Side chain substitutions in a minibinder against an anti-sigma factor antagonist

A loop tyrosine, cradled by several binder side chains, was the most distinctive residue of the site on this target, an anti-sigma factor antagonist from Actinomycetota. The binder was a helical miniprotein of 94 residues. Every structure and outcome here reflects a computational prediction, not a laboratory measurement.

Target sequence: MTPRARRMGPSRTAARRWSHRARPSDDVGGEMLEIQVEQSDDYTVCRPVGELDAYTVNQFRETLASFAGVPRLVIDLSLVPFMDSAGLGALIGGIRRARENDGEVAVACNRPTLTRLLHTTGFDRIVEVTETLDGAIDAVQAAGSPRD

Starting binder: PSRREYVEFAIEFLRANAEVGNPDLEADFRRFERKRPRFFRDERFFRAVSEIVREFIRVVSEKSEGLSREERLRIYLRERPKVVRKLERLAERQ

Structure prediction before any mutation:
């Protein structure tokens, strides 16, 4: 049996086609939150860009709700420089909703201060947190393998 | 941004903190005030909203002093609808 090696394959990040769920020209009272999304047959990646707080979190929450039924959800926090309790609440809510629909969820986070926040609040005990996006993708794919 | 829209952001601030048992509600609110939308210029309305939210923060802090985390959360959830109604009425008086 020949293992299927990835041909030096481009980085998943470098090869990805992101779409945006943000409203860049919203002039009514909110800071913009760009949300980059990758959907494939196997997994969905939601990557917010910017701070997660009361001014931005509704858009993030709505985007996560739109993915509540997907089988494998990755939330990539690598472009979130700061998150307060509003952002953390939206994360917890999105994870809970995905699991209520039998979805697998993982979080990618490479920022030390944010990783510490997730650890001290116990968030990393309710969901797998990985340092890289590829690690989180691998985590949701391994957990959801049909034959186990 | 309209007065209604600013009130909705303040209500979202209050809603989200129930999920995580905010360890520093005052610090989070100071950050919220600093980040108000760049075009919002109604200083009197801004201060009225802030006073209502700070009264809520003070009331919850005082009533929950010395109590367990679960009891503090219960007080928070009991007081929040009252503050939300005050904010909504403030937005409608225009």

That tyrosine, target Tyr55, lay against binder Tyr6, Phe9, Phe32, Lys35 and Pro37. The binder's first helix also reached target Arg61 and the helix bearing target Ser85, while its second helix faced the target's acidic Glu51 and Asp53. Each candidate was made from the running best and compared with it.

1. Ala16Gly removed a first-helix methyl group that rested on target Ala86. With this substitution, predicted binding went up, and the candidate became the running best. Gly16 only grazed target Ser85, Ala86 and Gly89, so the benefit may have come from letting the two helices meet with less crowding.

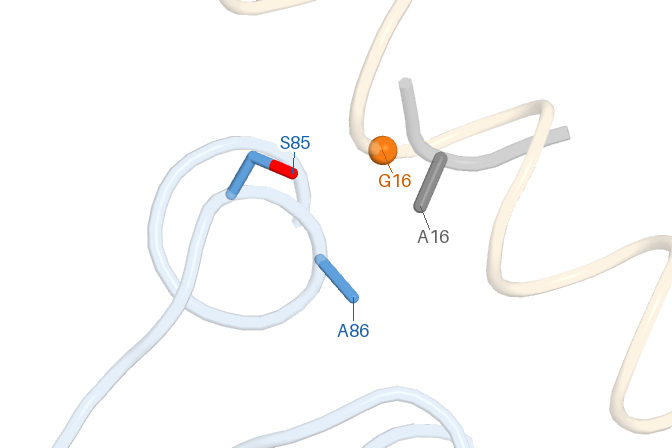
Ala16Gly beside target Ser85 and Ala86, with the old side chain in gray, the new residue in orange and target residues in blue. In every panel, a dashed line is a polar contact in that particular model; the description keeps to bonds found in a majority of the models.

2. Val20Leu lengthened a first-helix side chain that touched target Ser85 and Leu88. The substitution hurt predicted binding and was dropped. Leu20 found no lasting partner, and contacts from binder Glu19 to target Gly89 and binder Lys35 to target Asp53 were reduced. The shorter valine probably fitted this surface better.

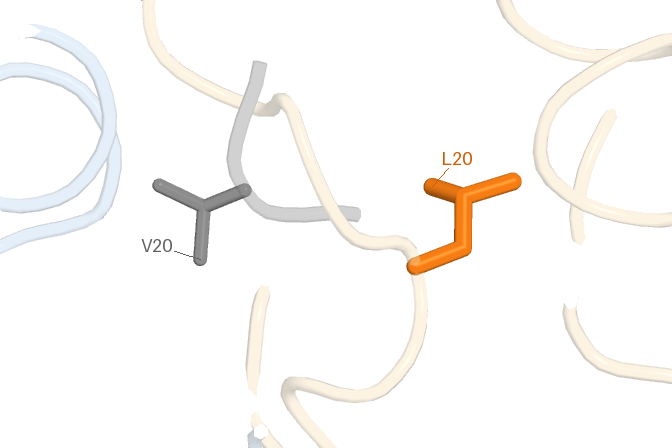
Val20Leu, with the old binder superimposed on the new pose.

3. Arg15Tyr replaced a first-helix arginine that lay against target Arg61 despite their shared positive charge. The candidate was predicted to underperform the running best by a wide margin and was discarded. It could not be placed reliably on the target, leaving the cause unclear, but removing an apparent repulsion had not helped.

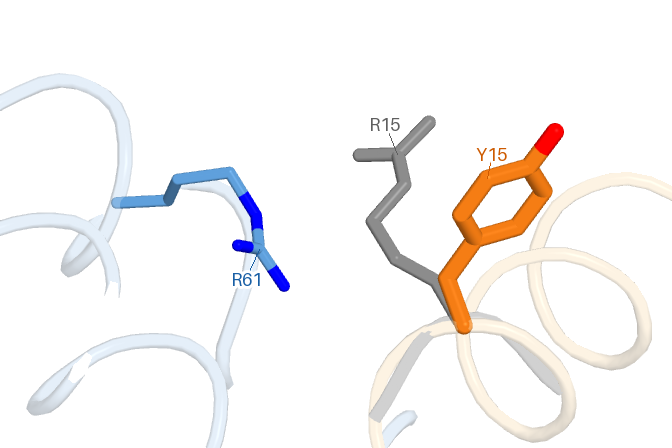
Arg15Tyr overlaid on the earlier pose, near target Arg61.

4. Arg15Lys/Lys35Glu/Arg36Ile altered three basic residues. Binder Arg15 had touched target Arg61, second-helix Lys35 had formed salt bridges with target Glu51 and Asp53 while leaning on Tyr55, and Arg36 in the following loop had brushed that tyrosine. The variant lost much of its predicted affinity and was rejected. No dependable arrangement emerged. An acid facing two acids was a plausible cause, although this candidate could not separate the three substitutions.

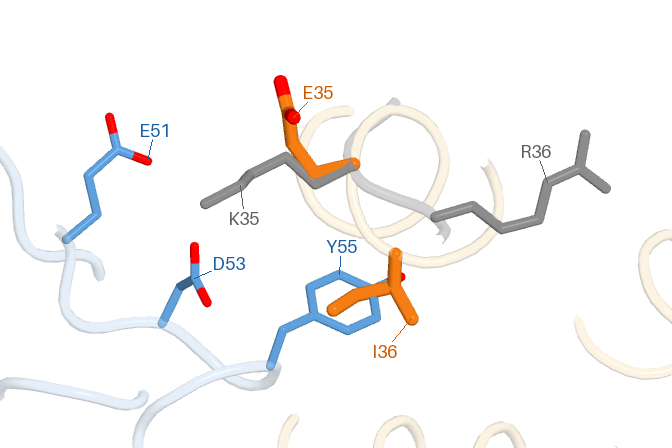
Lys35Glu and Arg36Ile overlaid on the earlier pose, with target Glu51, Asp53 and Tyr55.

5. Glu12Trp put an indole on the first helix, where glutamate had touched target Ala54 and paired with target Arg61. Predicted binding went down sharply, and Glu12 stayed. The modelled complex was uncertain; loss of the salt bridge and the added bulk may both have contributed.

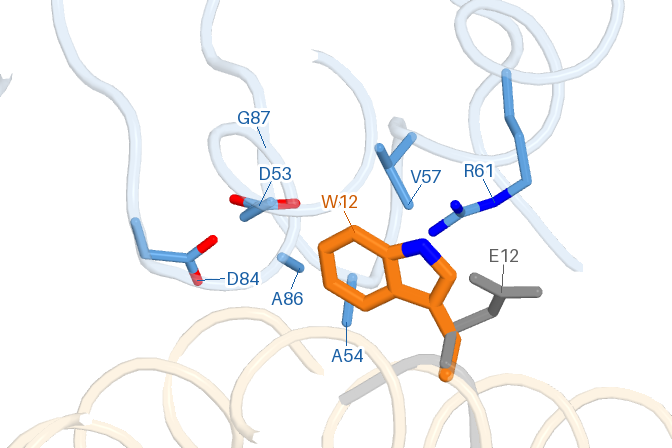
Glu12Trp overlaid on the earlier pose, among target residues including Ala54, Val57 and Arg61.

6. Phe9Val removed a first-helix ring that lay against target Tyr55. The change hurt computed binding and was not kept. Val9 touched target Ala54 and Tyr55, and binder Arg36 gained a backbone hydrogen bond to the tyrosine. These additions apparently could not replace the contact between two aromatic rings.

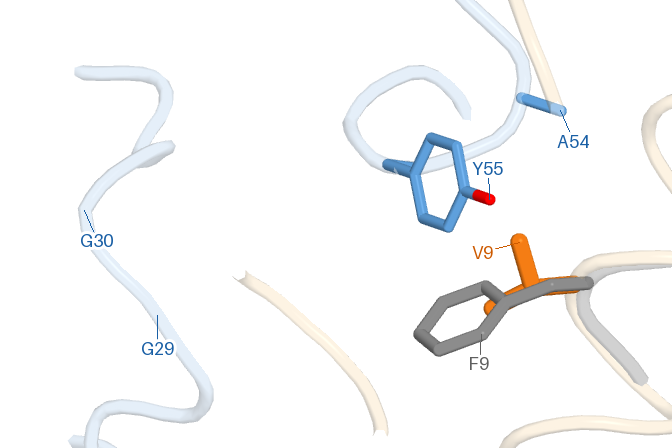
Phe9Val with target Gly29, Gly30, Ala54 and Tyr55.

7. Phe9Leu exchanged the same ring beside target Tyr55 for an aliphatic side chain closer to it in size. The candidate underperformed the running best in the prediction, so Phe9 remained. Leu9 still met the tyrosine and binder Arg36 again gained its hydrogen bond, while binder Lys35 no longer packed against target Asp53. Hydrophobicity alone seemed insufficient here.

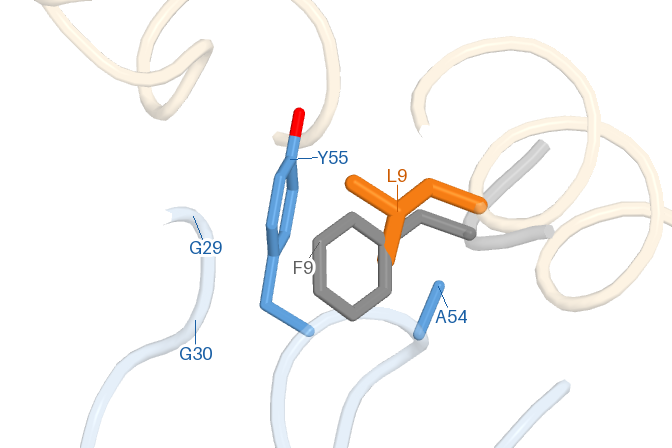
Phe9Leu with target Gly29, Gly30, Ala54 and Tyr55.

8. Phe13Leu/Phe39Asp/Arg85Glu changed a first-helix residue that skimmed target Ala54, along with a loop residue and a fourth-helix residue that had no regular target partners. The variant gained predicted affinity and became the running best. Leu13 settled onto target Ala54, Asp39 brushed target Val28, and Glu85 stayed out of contact. Binder Glu19 gained a salt bridge to target Arg61, and binder Arg31 took over from Lys35 in packing against target Asp53. A better fit of leucine was plausible, but no single substitution could be credited.

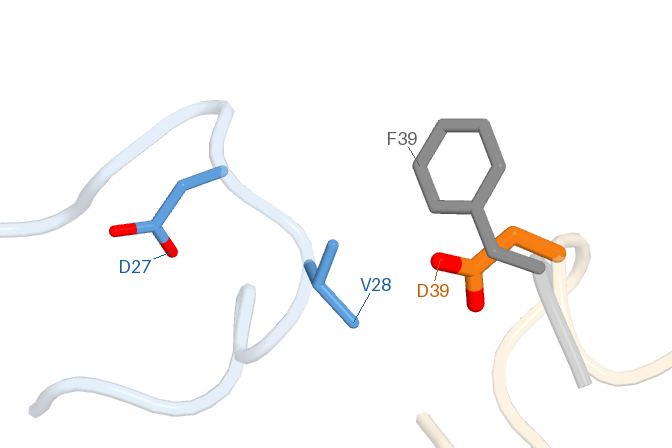
Phe39Asp near target Asp27 and Val28.

9. Arg15Ala/Asp28Met/Arg36Ile removed the arginine beside target Arg61, a second-helix aspartate hydrogen bonded to target Ser85, and the loop arginine grazing target Tyr55. Expected binding fell steeply, and the candidate was set aside. Its position on the target was unresolved. Methionine could not reproduce the aspartate's hydrogen bonds, though either arginine may also have mattered.

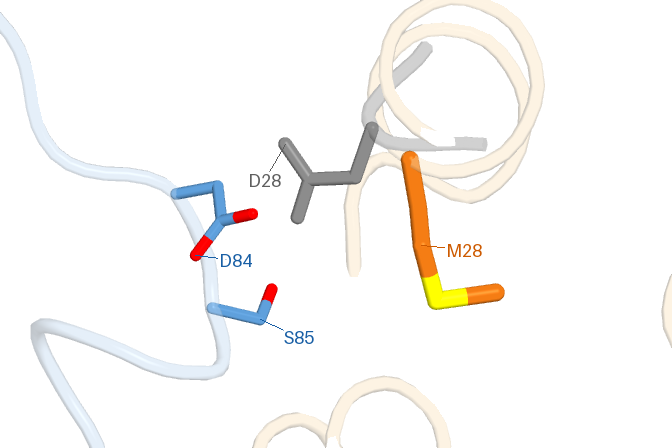
Asp28Met overlaid on the earlier pose, with target Asp84 and Ser85.

10. Phe9Ile placed a beta-branched side chain where the ring had met target Tyr55. This hurt modelled binding and was not adopted. Ile9 touched target Ala54 and Tyr55, but binder Tyr6 left the tyrosine and binder Arg31 lost its packing against target Asp53. Phenylalanine may therefore have supported neighbouring contacts as well as its own.

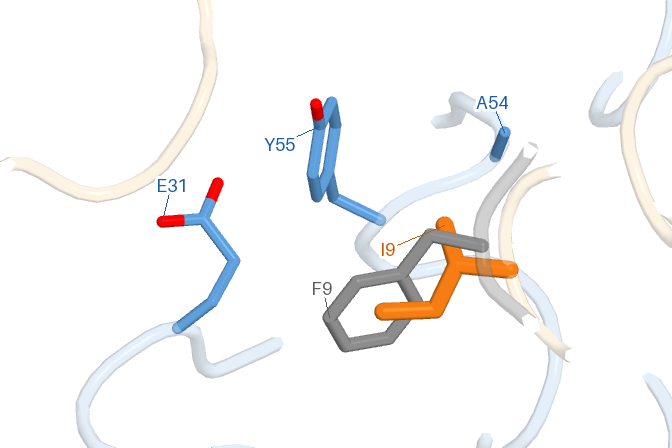
Phe9Ile with target Glu31, Ala54 and Tyr55.

11. Lys35Glu, now alone, reversed the charge that paired with target Glu51 and Asp53 beside Tyr55. The candidate was predicted to fall far short of the running best and was discarded. No trustworthy placement was found. The reversal was thus damaging by itself, most likely through repulsion from the acidic patch.

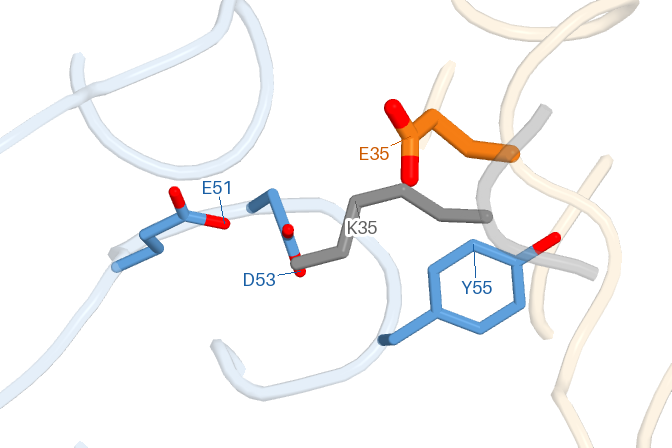
Lys35Glu overlaid on the earlier pose, with target Glu51, Asp53 and Tyr55.

12. Asn17Ile replaced a first-helix amide that by then made only glancing contact with target Ser85. The variant gained computed affinity and was carried forward as the running best. Ile17 packed against the serine, although binder Lys35 lost its salt bridge to target Asp53. Firmer nonpolar contact probably outweighed that loss.

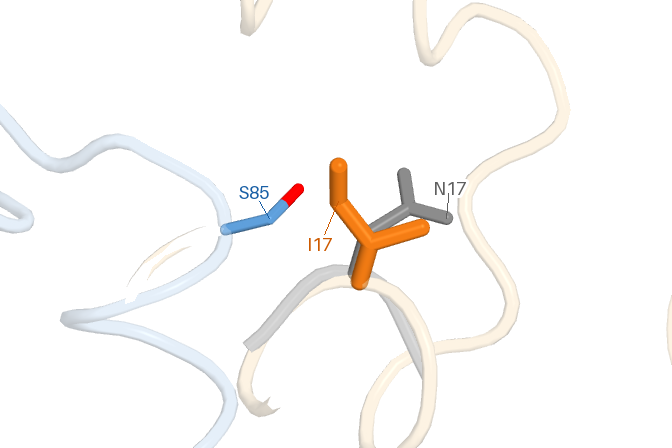
Asn17Ile beside target Ser85.

13. Asp39Gln neutralized a binder loop residue with no persistent target contact. Predicted binding stayed about flat, and Asp39 was retained. Gln39 was equally unengaged, although binder Pro1 now touched target Gly29. The charge at position 39 appeared to matter little.

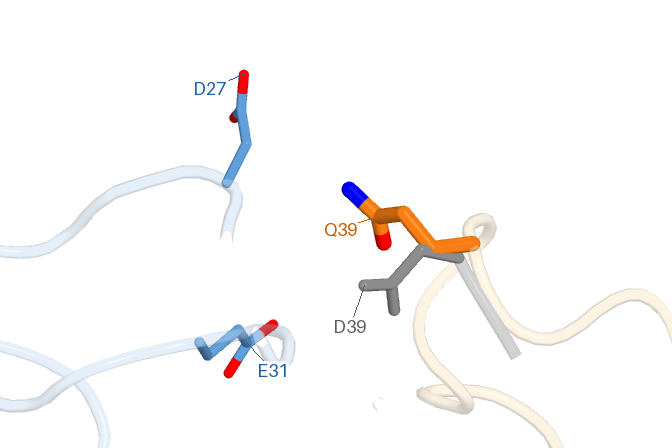
Asp39Gln with target Asp27 and Glu31.

14. Glu19Phe replaced a first-helix acid that paired with target Arg61 and rested on target Gly89. The substitution hurt predicted binding and was dropped. Phe19 reached target Leu88 and Ile92, but the salt bridge was gone, binder Arg15 left target Arg61, and binder Val20 left target Leu88. The new hydrophobic contact apparently did not repay those losses.

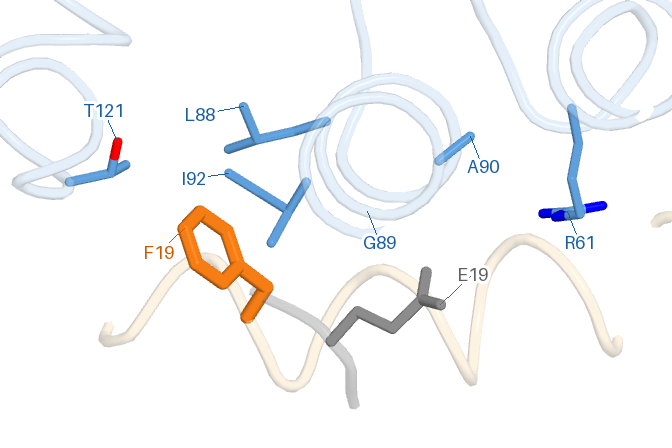
Glu19Phe among target residues including Arg61, Leu88, Gly89 and Ile92.

15. Pro1Val/Glu12His/Phe32Tyr changed the unengaged amino terminus, the glutamate that touched target Val57 and paired with target Arg61, and a second-helix ring lying on target Ala54 and Tyr55. The candidate was computed to underperform the running best and was not kept. Val1 touched target Val28, Tyr32 preserved the phenylalanine's contacts, and His12 met target Val57 and Asn58. Binder Glu19 switched to target Arg96, and binder Arg15 also left target Arg61. Losing both salt bridges to Arg61 offered a likely explanation, though the substitutions were not tested separately.

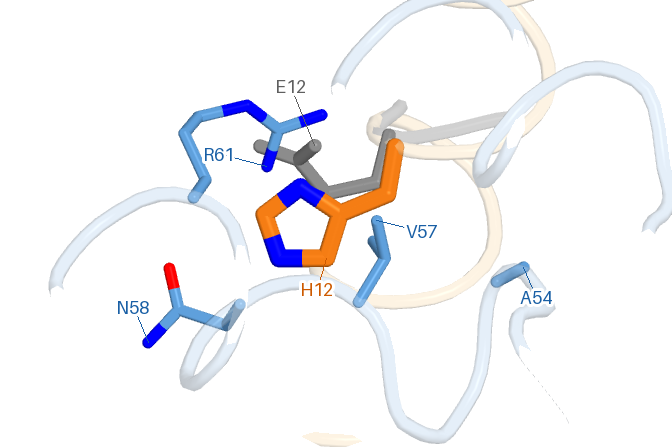
Glu12His with target Ala54, Val57, Asn58 and Arg61.

16. Glu12Ile put a hydrophobic residue in place of the acid that contacted target Val57 and Arg61. Modelled binding went far down, and the running best stood. The binder had no convincing placement. Since isoleucine is much smaller than tryptophan, the lost charge seemed a better common explanation at this position than bulk.

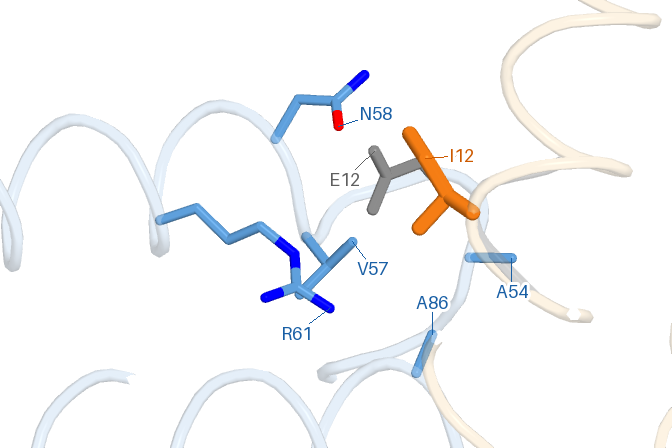
Glu12Ile overlaid on the earlier pose, among target residues including Ala54, Val57 and Arg61.

17. Lys35Gln neutralized the side chain that paired with target Glu51 and lay along target Tyr55. It hurt predicted binding, and lysine was kept. Gln35 preserved the tyrosine contact without the salt bridge. A neutral residue cost less than an acidic one had, suggesting a graded preference for positive charge.

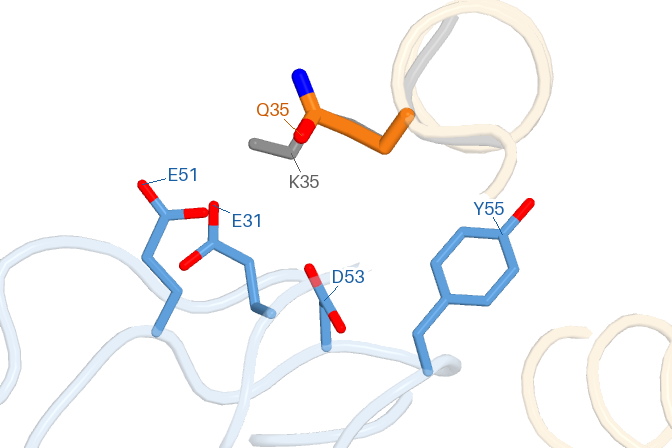
Lys35Gln with target Glu31, Glu51, Asp53 and Tyr55.

18. Phe9Val again removed the ring beside target Tyr55, now in a binder carrying the substitutions of candidates 8 and 12. It was predicted to underperform the running best severely and was rejected. Val9 touched target Ala54 and Tyr55, and binder Lys35 regained its salt bridge to target Asp53, but binder Tyr6 lost the tyrosine. That loss, absent in candidate 6, may have added to the penalty, although Phe9Ile had shared it at a smaller cost.

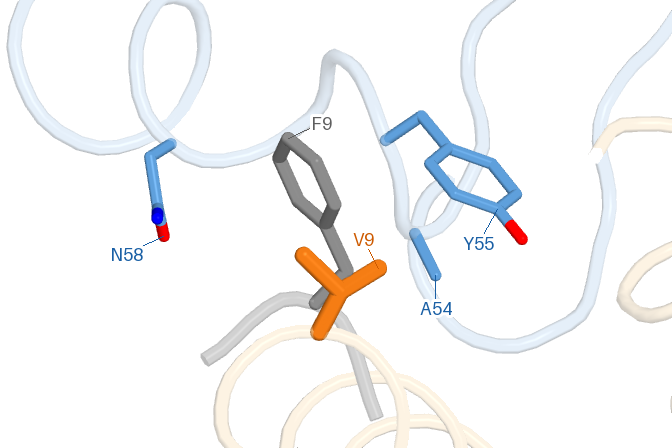
Phe9Val with target Ala54, Tyr55 and Asn58.

The best design overall was candidate 12, carrying Phe13Leu/Ala16Gly/Asn17Ile/Phe39Asp/Arg85Glu. Its predicted binding was far better than that of the starting design, and its interface was modelled with confidence.

Final binder: PSRREYVEFAIELLRGIAEVGNPDLEADFRRFERKRPRDFRDERFFRAVSEIVREFIRVVSEKSEGLSREERLRIYLRERPKVVEKLERLAERQ

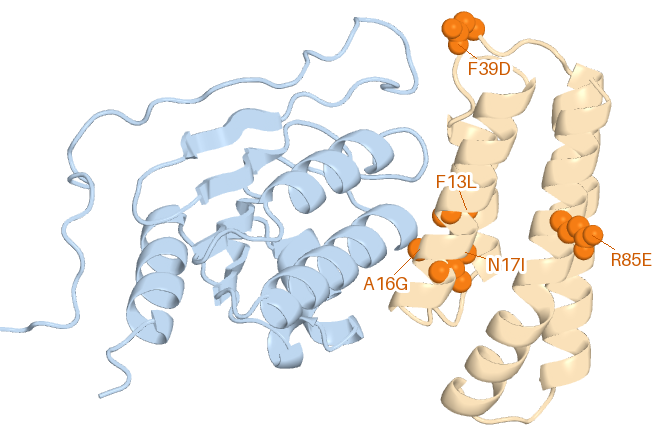
The final complex, with the target in pale blue, the binder in pale orange and side chains that differ from the start as orange spheres.

The predictions favored a binder that enclosed target Tyr55 with Tyr6, Phe9, Phe32, Lys35 and Pro37, and they preferred phenylalanine at position 9 to every aliphatic residue tried. They also favored complementary charges: binder Glu12 and Glu19 toward target Arg61, and binder Lys35, accompanied by Arg31, toward the acidic patch of target Glu51 and Asp53. Against the target helix bearing Ser85, the preferred binder residues were glycine at 16, isoleucine at 17 and valine at 20, with Asp28 supplying a hydrogen bond. Binder Leu13 covered target Ala54, although neither position 13 nor position 28 was tested alone. The predictions disfavored an acid at 35, loss of the acids at 12 and 19, a longer side chain at 20, and every candidate that replaced Arg15, despite its closeness to a like charge.